Side-chain swaps in a minibinder against a Streptomyces coactosin family protein

Target sequence: MEISADVKDAYETVRRSDSSIRWATFVYSGNVLVLDQTGSDHEAFLARLPQDAPVFAYYRAEVPVADATRTRFAFITWVGSNTSPLKKGKIPVDKPAIKQIIKDFSADITTSDPAELAYERIQDKLSAASY

Starting binder, 92 residues: GEEEDEDEDEDELERKKEKKEELKDLKTRLLAALLKKLIEFIEEFEEELESDGSSSGGGSEAKKVIKYLEKQLDPFIDFFFKYEKKDKEEQQ

Predicted starting complex, target first:
């Protein structure tokens, strides 16, 4: 598969401590994975998750650890409930190559349920993964 | 039940786990490669039908075949998503 250079650029932007960008979404454009959107607002992130397609995302969250706040990163694979088998099948085929670019994460979340991507649920998964 | 010999059971269980993980990894890579080829075939076939209007009588039948092939992806998809979900549960 082909992965556009803007995917790596957005990943690095979310990862940088001096950036206000909290998340990036990535979508297929033909057989190429490209940047969809970056943002800092969680509701705007949820708005990028369609019912009929997959979306990969890199998400920076603040998690409470022993009276402190730690920055942790999640790799998110959203699979809309109405996603066709053809589109779903690309996910396991392409995910290893995507992870060769998006390497720095503490949790790997795959879901079709938007409730699992509430900010508090992402925090919970990041806390559980780091113990 | 024939695994009640303690020392042999522990060594043999460890070897079985290692071999099982090796076979699981090989099966996963093979299934991913096969899934990739099926997807490529389906996509190329769809593109040929869109750009080639010459097979008008066969076009509707080819669409049915493509839809059937897309449904045959389901067992591969289920394998990968069940496999990934199981590993995450065991880590927790």
């Amino acid at each position: 598969m082909e992965i556009s250079a803007d995917v790596k650029d957005a990943y690095e932007t979310v990862r940088r401590s001096d950036s206000s960008i909290r998340w990036a979404t990535f979508v297929y454009s033909g057989n190429v994975l490209v940047l969809d959107q970056t943002g800092s607002d969680h509701e705007a992130f949820l708005a990028r998750l369609p019912q009929d397609a997959p979306v990969f995302a890199y998400y920076r969250a603040e998690v409470p650890v022993a009276d402190a706040t730690r920055t942790r990163f999640a790799f998110i694979t959203w699979v809309g409930s109405n996603t066709s088998p053809l589109k779903k099948g690309k996910i396991p085929v392409d995910k290893p190559a995507i992870k060769q670019i998006i390497k720095d994460f503490s949790a790997d979340i795959t879901t079709s349920d938007p409730a699992e991507l509430a900010y508090e649920r992402i925090q919970d998964k990041l806390s559980a993964a780091s113990y | 039940g024939e695994e009640e010999d303690e020392d042999e059971d522990e060594d043999e269980l460890e070897r079985k786990k290692e071999k099982k993980e090796e076979l699981k990894d090989l099966k996963t890579r093979l299934l991913a490669a096969l899934l990739k080829k099926l997807i490529e075939f389906i996509e190329e076939f769809e593109e040929e039908l869109e750009s080639d209007g010459s097979s008008s009588g066969g076009g509707s039948e080819a669409k049915k075949v493509i839809k059937y092939l897309e449904k045959q992806l389901d067992p591969f998809i289920d394998f990968f998503f069940k496999y990934e979900k199981k590993d995450k549960e065991e880590q927790q």

The starting design laid two helices against the target. On the first, L35, K36, I39 and I42 covered target L86, G89, K90 and V93, while E43 formed a salt bridge with target K90. On the second, E70, L73, I77, F80 and F81 followed the target helix from P85 to P92, with F81 also reaching strand residue V79. Farther along, binder E84 paired with target K95, and binder K88 hydrogen-bonded to the backbone of target D108.

All structures and outcomes here came from computer prediction, and none was measured. Each candidate was compared with its parent, the best design up to that point. Swaps always name binder residues.

1. The entry for I42M, G59A and F80A listed a strongly unfavorable predicted effect on binding. Binder I42 had rested on target L86 and F80 on target P92, while G59 had no stable contact. The candidate could not be placed reliably; losing the ring over P92 was one possible cause.

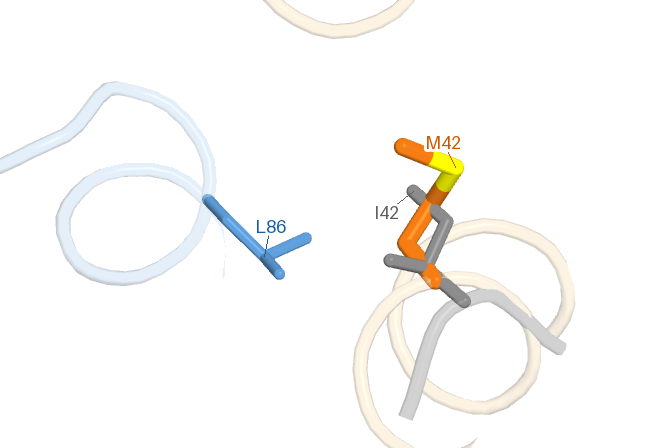
I42M near target L86, with the old side chain gray, the new one orange and target residues blue. Dashes in these pictures mark polar contacts in a single prediction; only those that persist from model to model count as bonds in the text.

2. For the L35A, L73F and K88R candidate, predicted affinity declined sharply, and its position was uncertain. Alanine offered less to cover target G89 and V93, phenylalanine added bulk by target P85 and L86, and arginine lengthened the side chain at target D108.

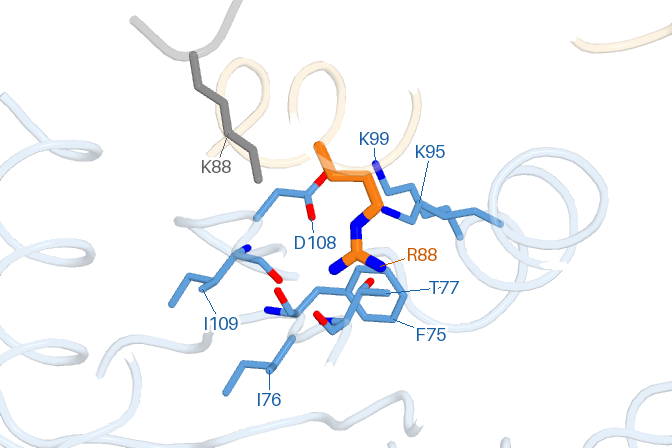
K88R, laid onto the parent's pose, with target K95, K99, D108 and I109.

3. According to the prediction, the A32V, L35I and D74L candidate bound better than the parent. Binder A32 had only grazed target V93, whereas valine sat against both P92 and V93. Binder L74 settled onto target P85, which aspartate had just brushed. Binder I35 kept target G89 but gave up V93. Fuller nonpolar coverage probably helped, though no swap was isolated. All three were carried forward in the new parent.

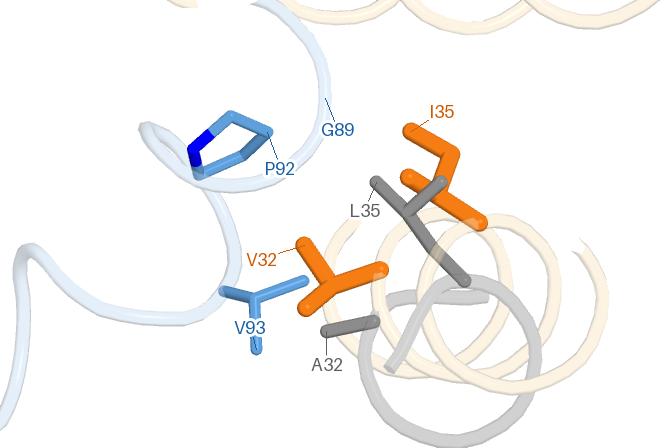
L35I and A32V with target G89, P92 and V93.

4. With I35V, E70D and L74F, predicted binding deteriorated greatly, leaving no dependable placement. The first two swaps shortened side chains that had met target G89 and the P85–L86 pair, respectively. The third put a rigid ring where leucine had fitted against target P85.

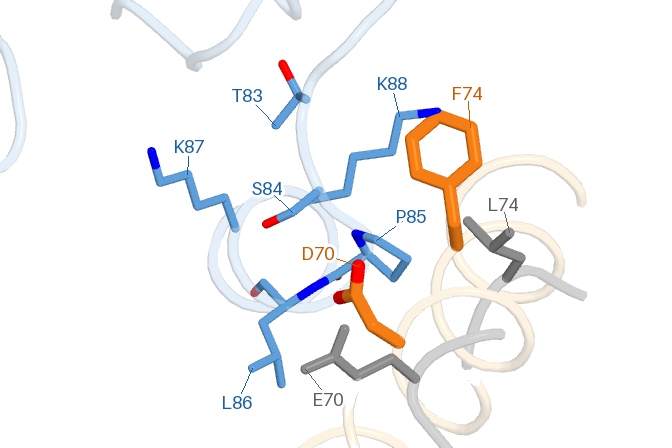
E70D and L74F, laid onto the parent's pose, with target P85, L86 and K88.

5. The predicted effect of L74T, F81M and E84K was heavily unfavorable, with no clear binding arrangement. Binder E84 had paired with target K95 and hydrogen-bonded to T110, so lysine there might have repelled K95. The other swaps reduced nonpolar surface at target P85 and removed the ring against target I91 and T110.

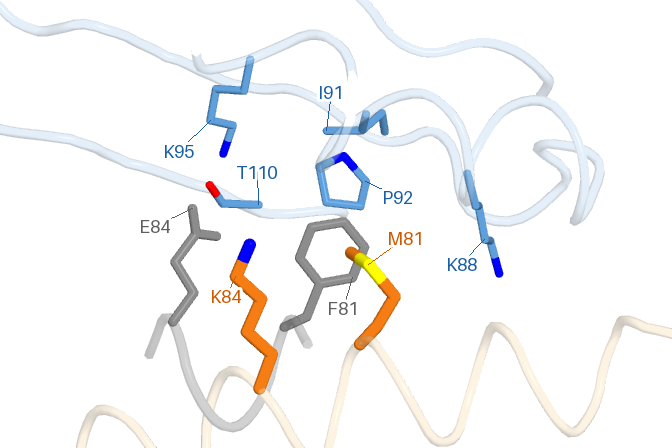
F81M and E84K with target I91, K95 and T110.

6. For L73R, L74E, E84R and K88Y, modelled affinity fell steeply, and docking was unresolved. Charges replaced the leucines covering target P85 and L86, and arginine reversed the charge facing target K95. Tyrosine could not supply the salt bridge that binder K88 had made with target D108.

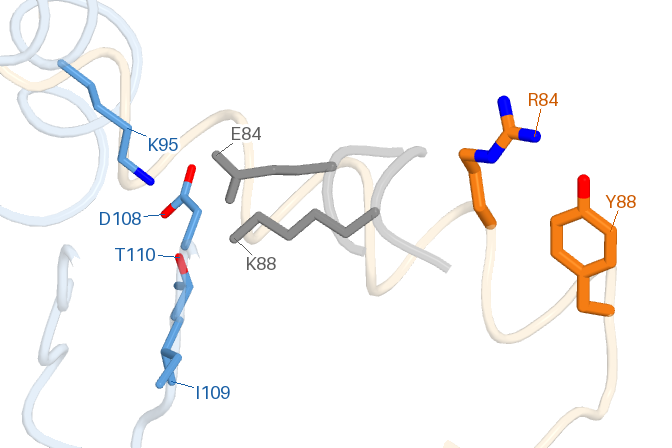
K88Y and E84R, laid onto the parent's pose, with target K95, D108 and T110.

7. The E46D, E70A and K88L candidate was predicted to bind far worse than the parent and found no convincing position. Binder E46 had only skimmed target L86, while E70 had leaned on P85 and L86. Leucine lacked the amino group with which binder K88 had engaged target D108 and T110, a plausible cost.

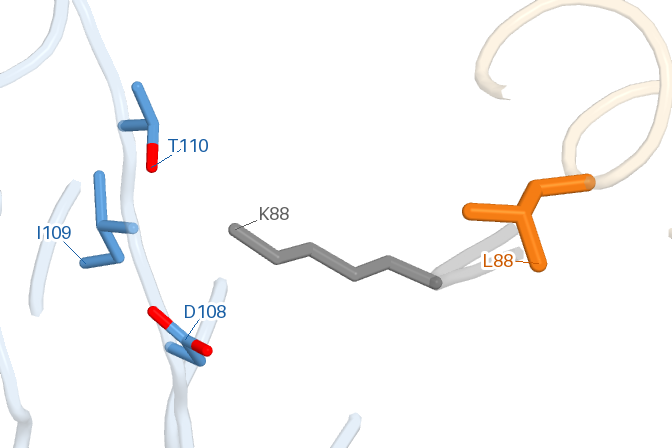
K88L, laid onto the parent's pose, with target D108, I109 and T110.

8. With E70W, F80G and E84Q, computed binding deteriorated severely, and the complex was ill defined. Tryptophan might have crowded target P85 and L86. Glycine, which also tends to loosen helices, left no side chain for target P92, and glutamine removed the charge paired with target K95.

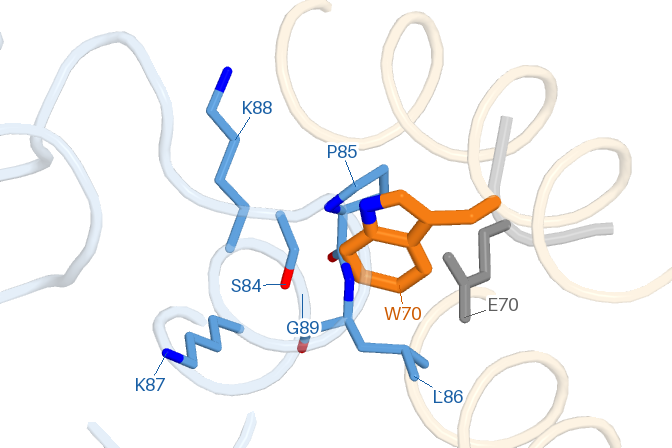
E70W, laid onto the parent's pose, with target S84, P85 and L86.

9. The entry for D25E, I42A and K88N showed a very unfavorable predicted effect, without a trustworthy placement. Binder D25 had made no lasting contact. Alanine probably fell short of target L86, and asparagine was shorter than the lysine that had reached target D108 and T110, and uncharged.

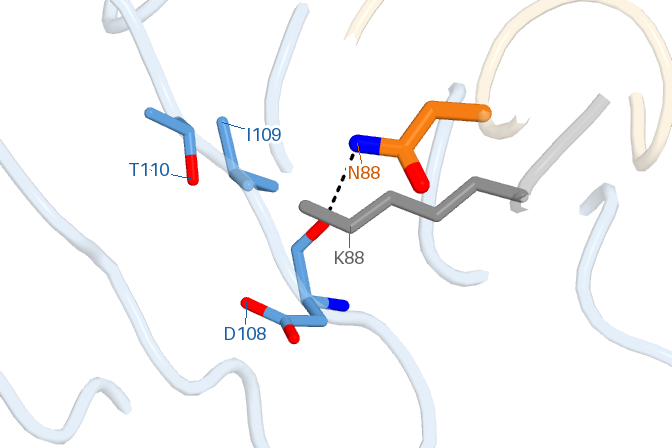
K88N with target D108, I109 and T110.

10. For I39Q, L73V and F81I, predicted affinity dropped a long way, and no pose stood out. Binder I39 had spanned target L86, G89 and K90, where a polar amide might have been hard to bury. The other swaps shrank the side chains against target P85 and L86 and against I91 and T110.

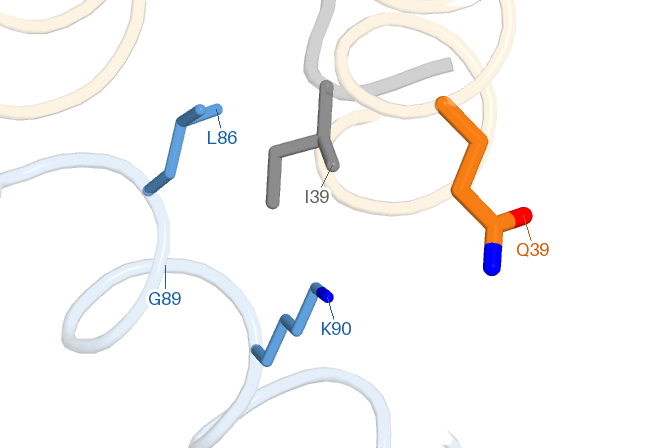
I39Q, laid onto the parent's pose, with target L86, G89 and K90.

11. By the prediction, the I35P, L74E and I77F candidate bound much worse than the parent, with its location in doubt. Proline risked kinking the first helix opposite target G89, and glutamate put a charge on target P85. Phenylalanine might have been too large where binder I77 had lain against target P85, K88 and G89.

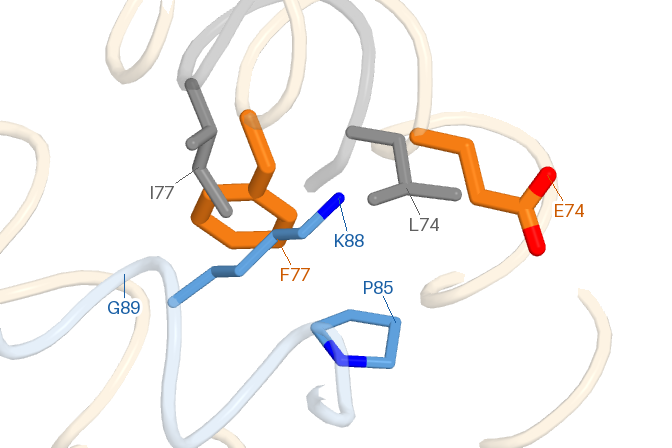
I77F and L74E, laid onto the parent's pose, with target P85, K88 and G89.

12. With K36H, I77V, F81V and K88S, predicted binding deteriorated drastically, and the binder could not be positioned with confidence. The original residues had touched target V93, the P85–G89 stretch, I91 and D108, respectively. Every replacement had less reach, but their separate effects were unknown.

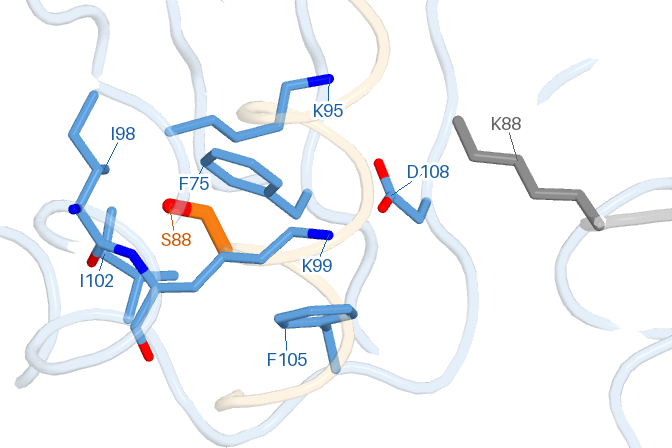
K88S, laid onto the parent's pose, with target K95, K99 and D108.

13. The modelled effect of T28L, L49I and E84D was strongly unfavorable. Binder positions 28 and 49 had no stable target contact before or after. Aspartate kept the charge at 84 but lost the links to target K95 and T110, and binder K88 lost its hydrogen bond to the target D108 backbone. This suggested that length mattered at 84, although the other swaps could have acted indirectly.

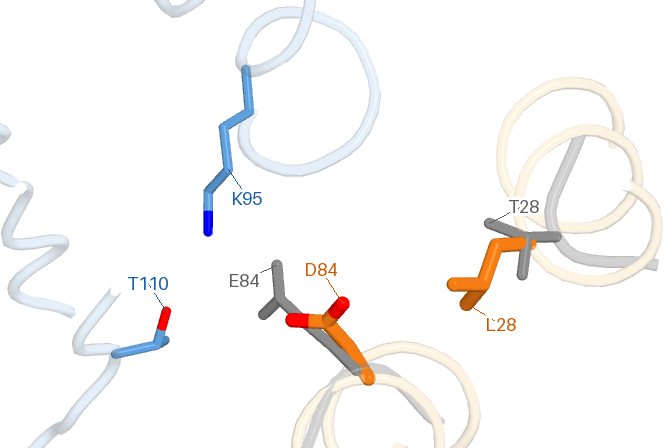
E84D and T28L with target K95 and T110.

14. For K36A, E43D, I77L and E84D, predicted affinity declined greatly, with no reliable pose. Shorter acids might have missed the salt bridges to target K90 and K95. Alanine removed the chain that had lain on target V93, and leucine changed the shape facing target G89.

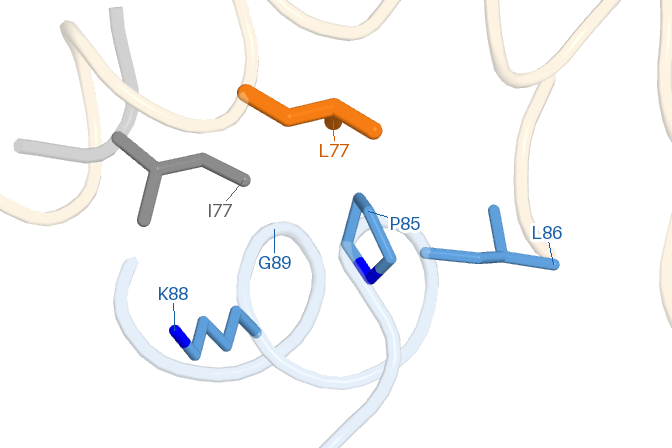
I77L with target P85, L86, K88 and G89.

15. The E4D, V32L and I77V candidate was computed to bind far worse than the parent. Binder position 4 stayed out of contact, and L32 still met target P92 and V93. Binder V77 kept target K88 and G89 but lost P85. Binder E70 also left P85, and binder K88 lost its backbone hydrogen bond to target D108. These losses could not be traced to one swap.

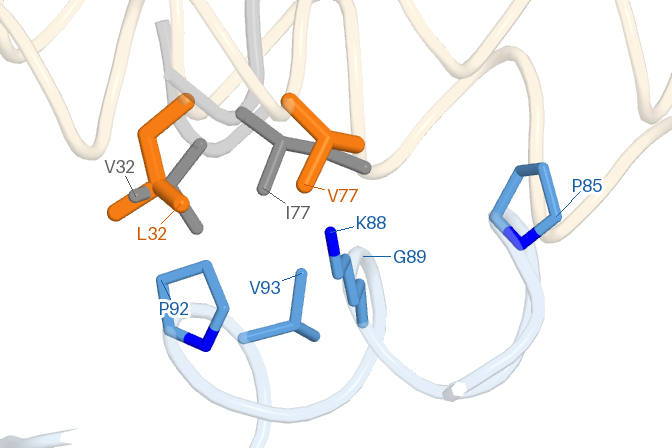
I77V and V32L with target P85, K88, G89, P92 and V93.

16. With L74M, F80Y and F81L, predicted binding deteriorated badly. Binder M74 kept target P85 and added target K88, while Y80 stayed on target P92. Binder L81, however, lost target I91 and only brushed T110, making the missing ring the likeliest explanation.

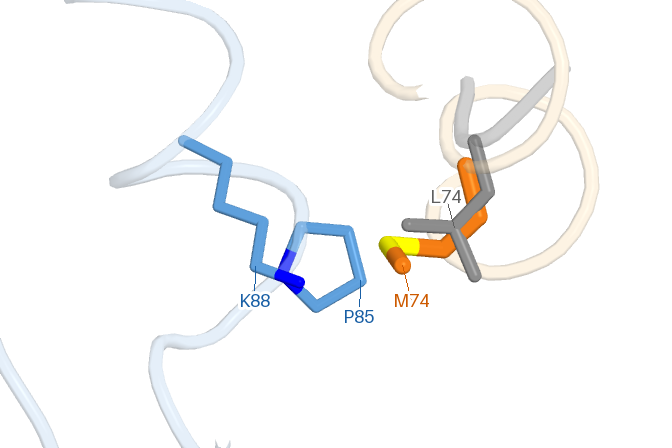
L74M with target P85 and K88.

17. The entry for I35L, I39F and K88R listed a large unfavorable predicted effect, and the placement was unreliable. Leucine at 35 had been compatible with the starting pose, so suspicion fell more on the bulky ring facing target G89, or on arginine disturbing the bonds to target D108 and T110.

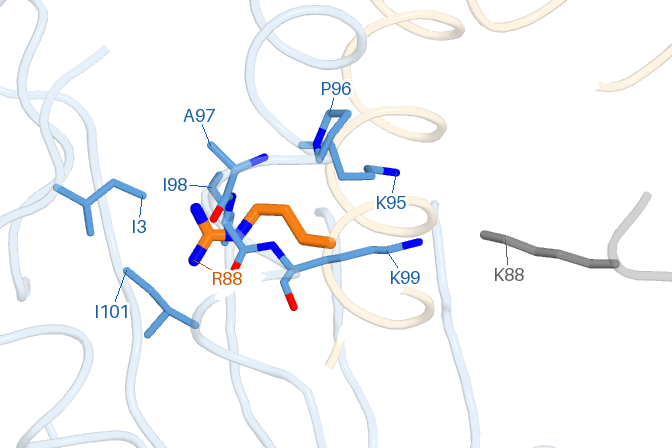
K88R, laid onto the parent's pose, with target K95, P96 and K99.

18. For the R29K, I77V, F80W and Q91K candidate, predicted affinity improved. Binder positions 29 and 91 had no stable contact either way. Binder W80 set a larger ring on target P92, and F81 gained target V79. Binder V77 kept target K88 and G89, but both it and L73 left target P85. Broader aromatic packing might have outweighed those losses, though no swap was isolated. I77V had also appeared in candidates 12 and 15, so it did not decide the outcome alone. All four swaps were kept.

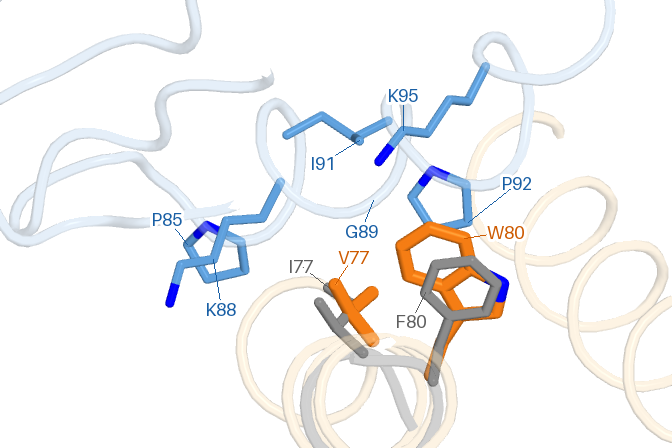
I77V and F80W with target P85, K88, G89, I91, P92 and K95.

Candidate 18 was the best design overall, with a confidently modelled interface and predicted binding far better than at the start. It carried R29K, A32V, L35I, D74L, I77V, F80W and Q91K.

Final sequence: GEEEDEDEDEDELERKKEKKEELKDLKTKLLVALIKKLIEFIEEFEEELESDGSSSGGGSEAKKVIKYLEKQLLPFVDFWFKYEKKDKEEKQ

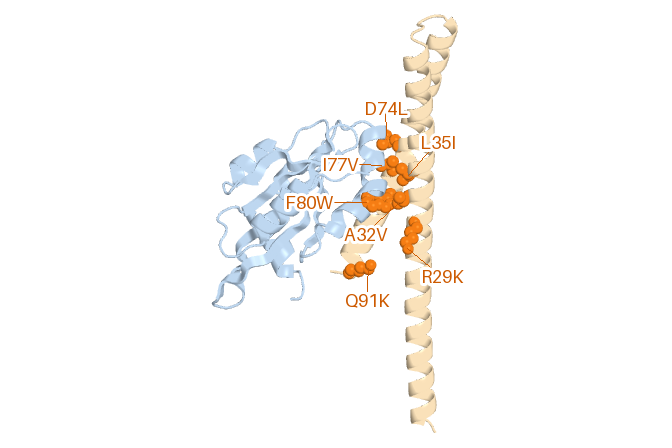
The final complex, with the target pale blue, the binder pale orange and side chains that differ from the start as orange spheres.

The predictions favored close nonpolar cover of the target helix from P85 to V93. On the binder, that meant compact branched residues (V32, I35, I39, V77) around target G89 and V93, with I42, L73 and L74 over target P85 and L86. Aromatic rings completed the patch: binder W80 on target P92, and F81 against target V79, I91 and T110.

Around this patch, the favored design paired binder E43 with target K90, binder D78 with target K88, and binder E84 with target K95. Binder K88 engaged target D108, and both it and E84 hydrogen-bonded to target T110.

Since swaps always came in groups, the cautions were tentative. The predictions disfavored candidates that removed the ring at binder 80 or 81, replaced binder E84 or K88 even conservatively, put polar groups into the nonpolar patch, or set bulky rings opposite target G89.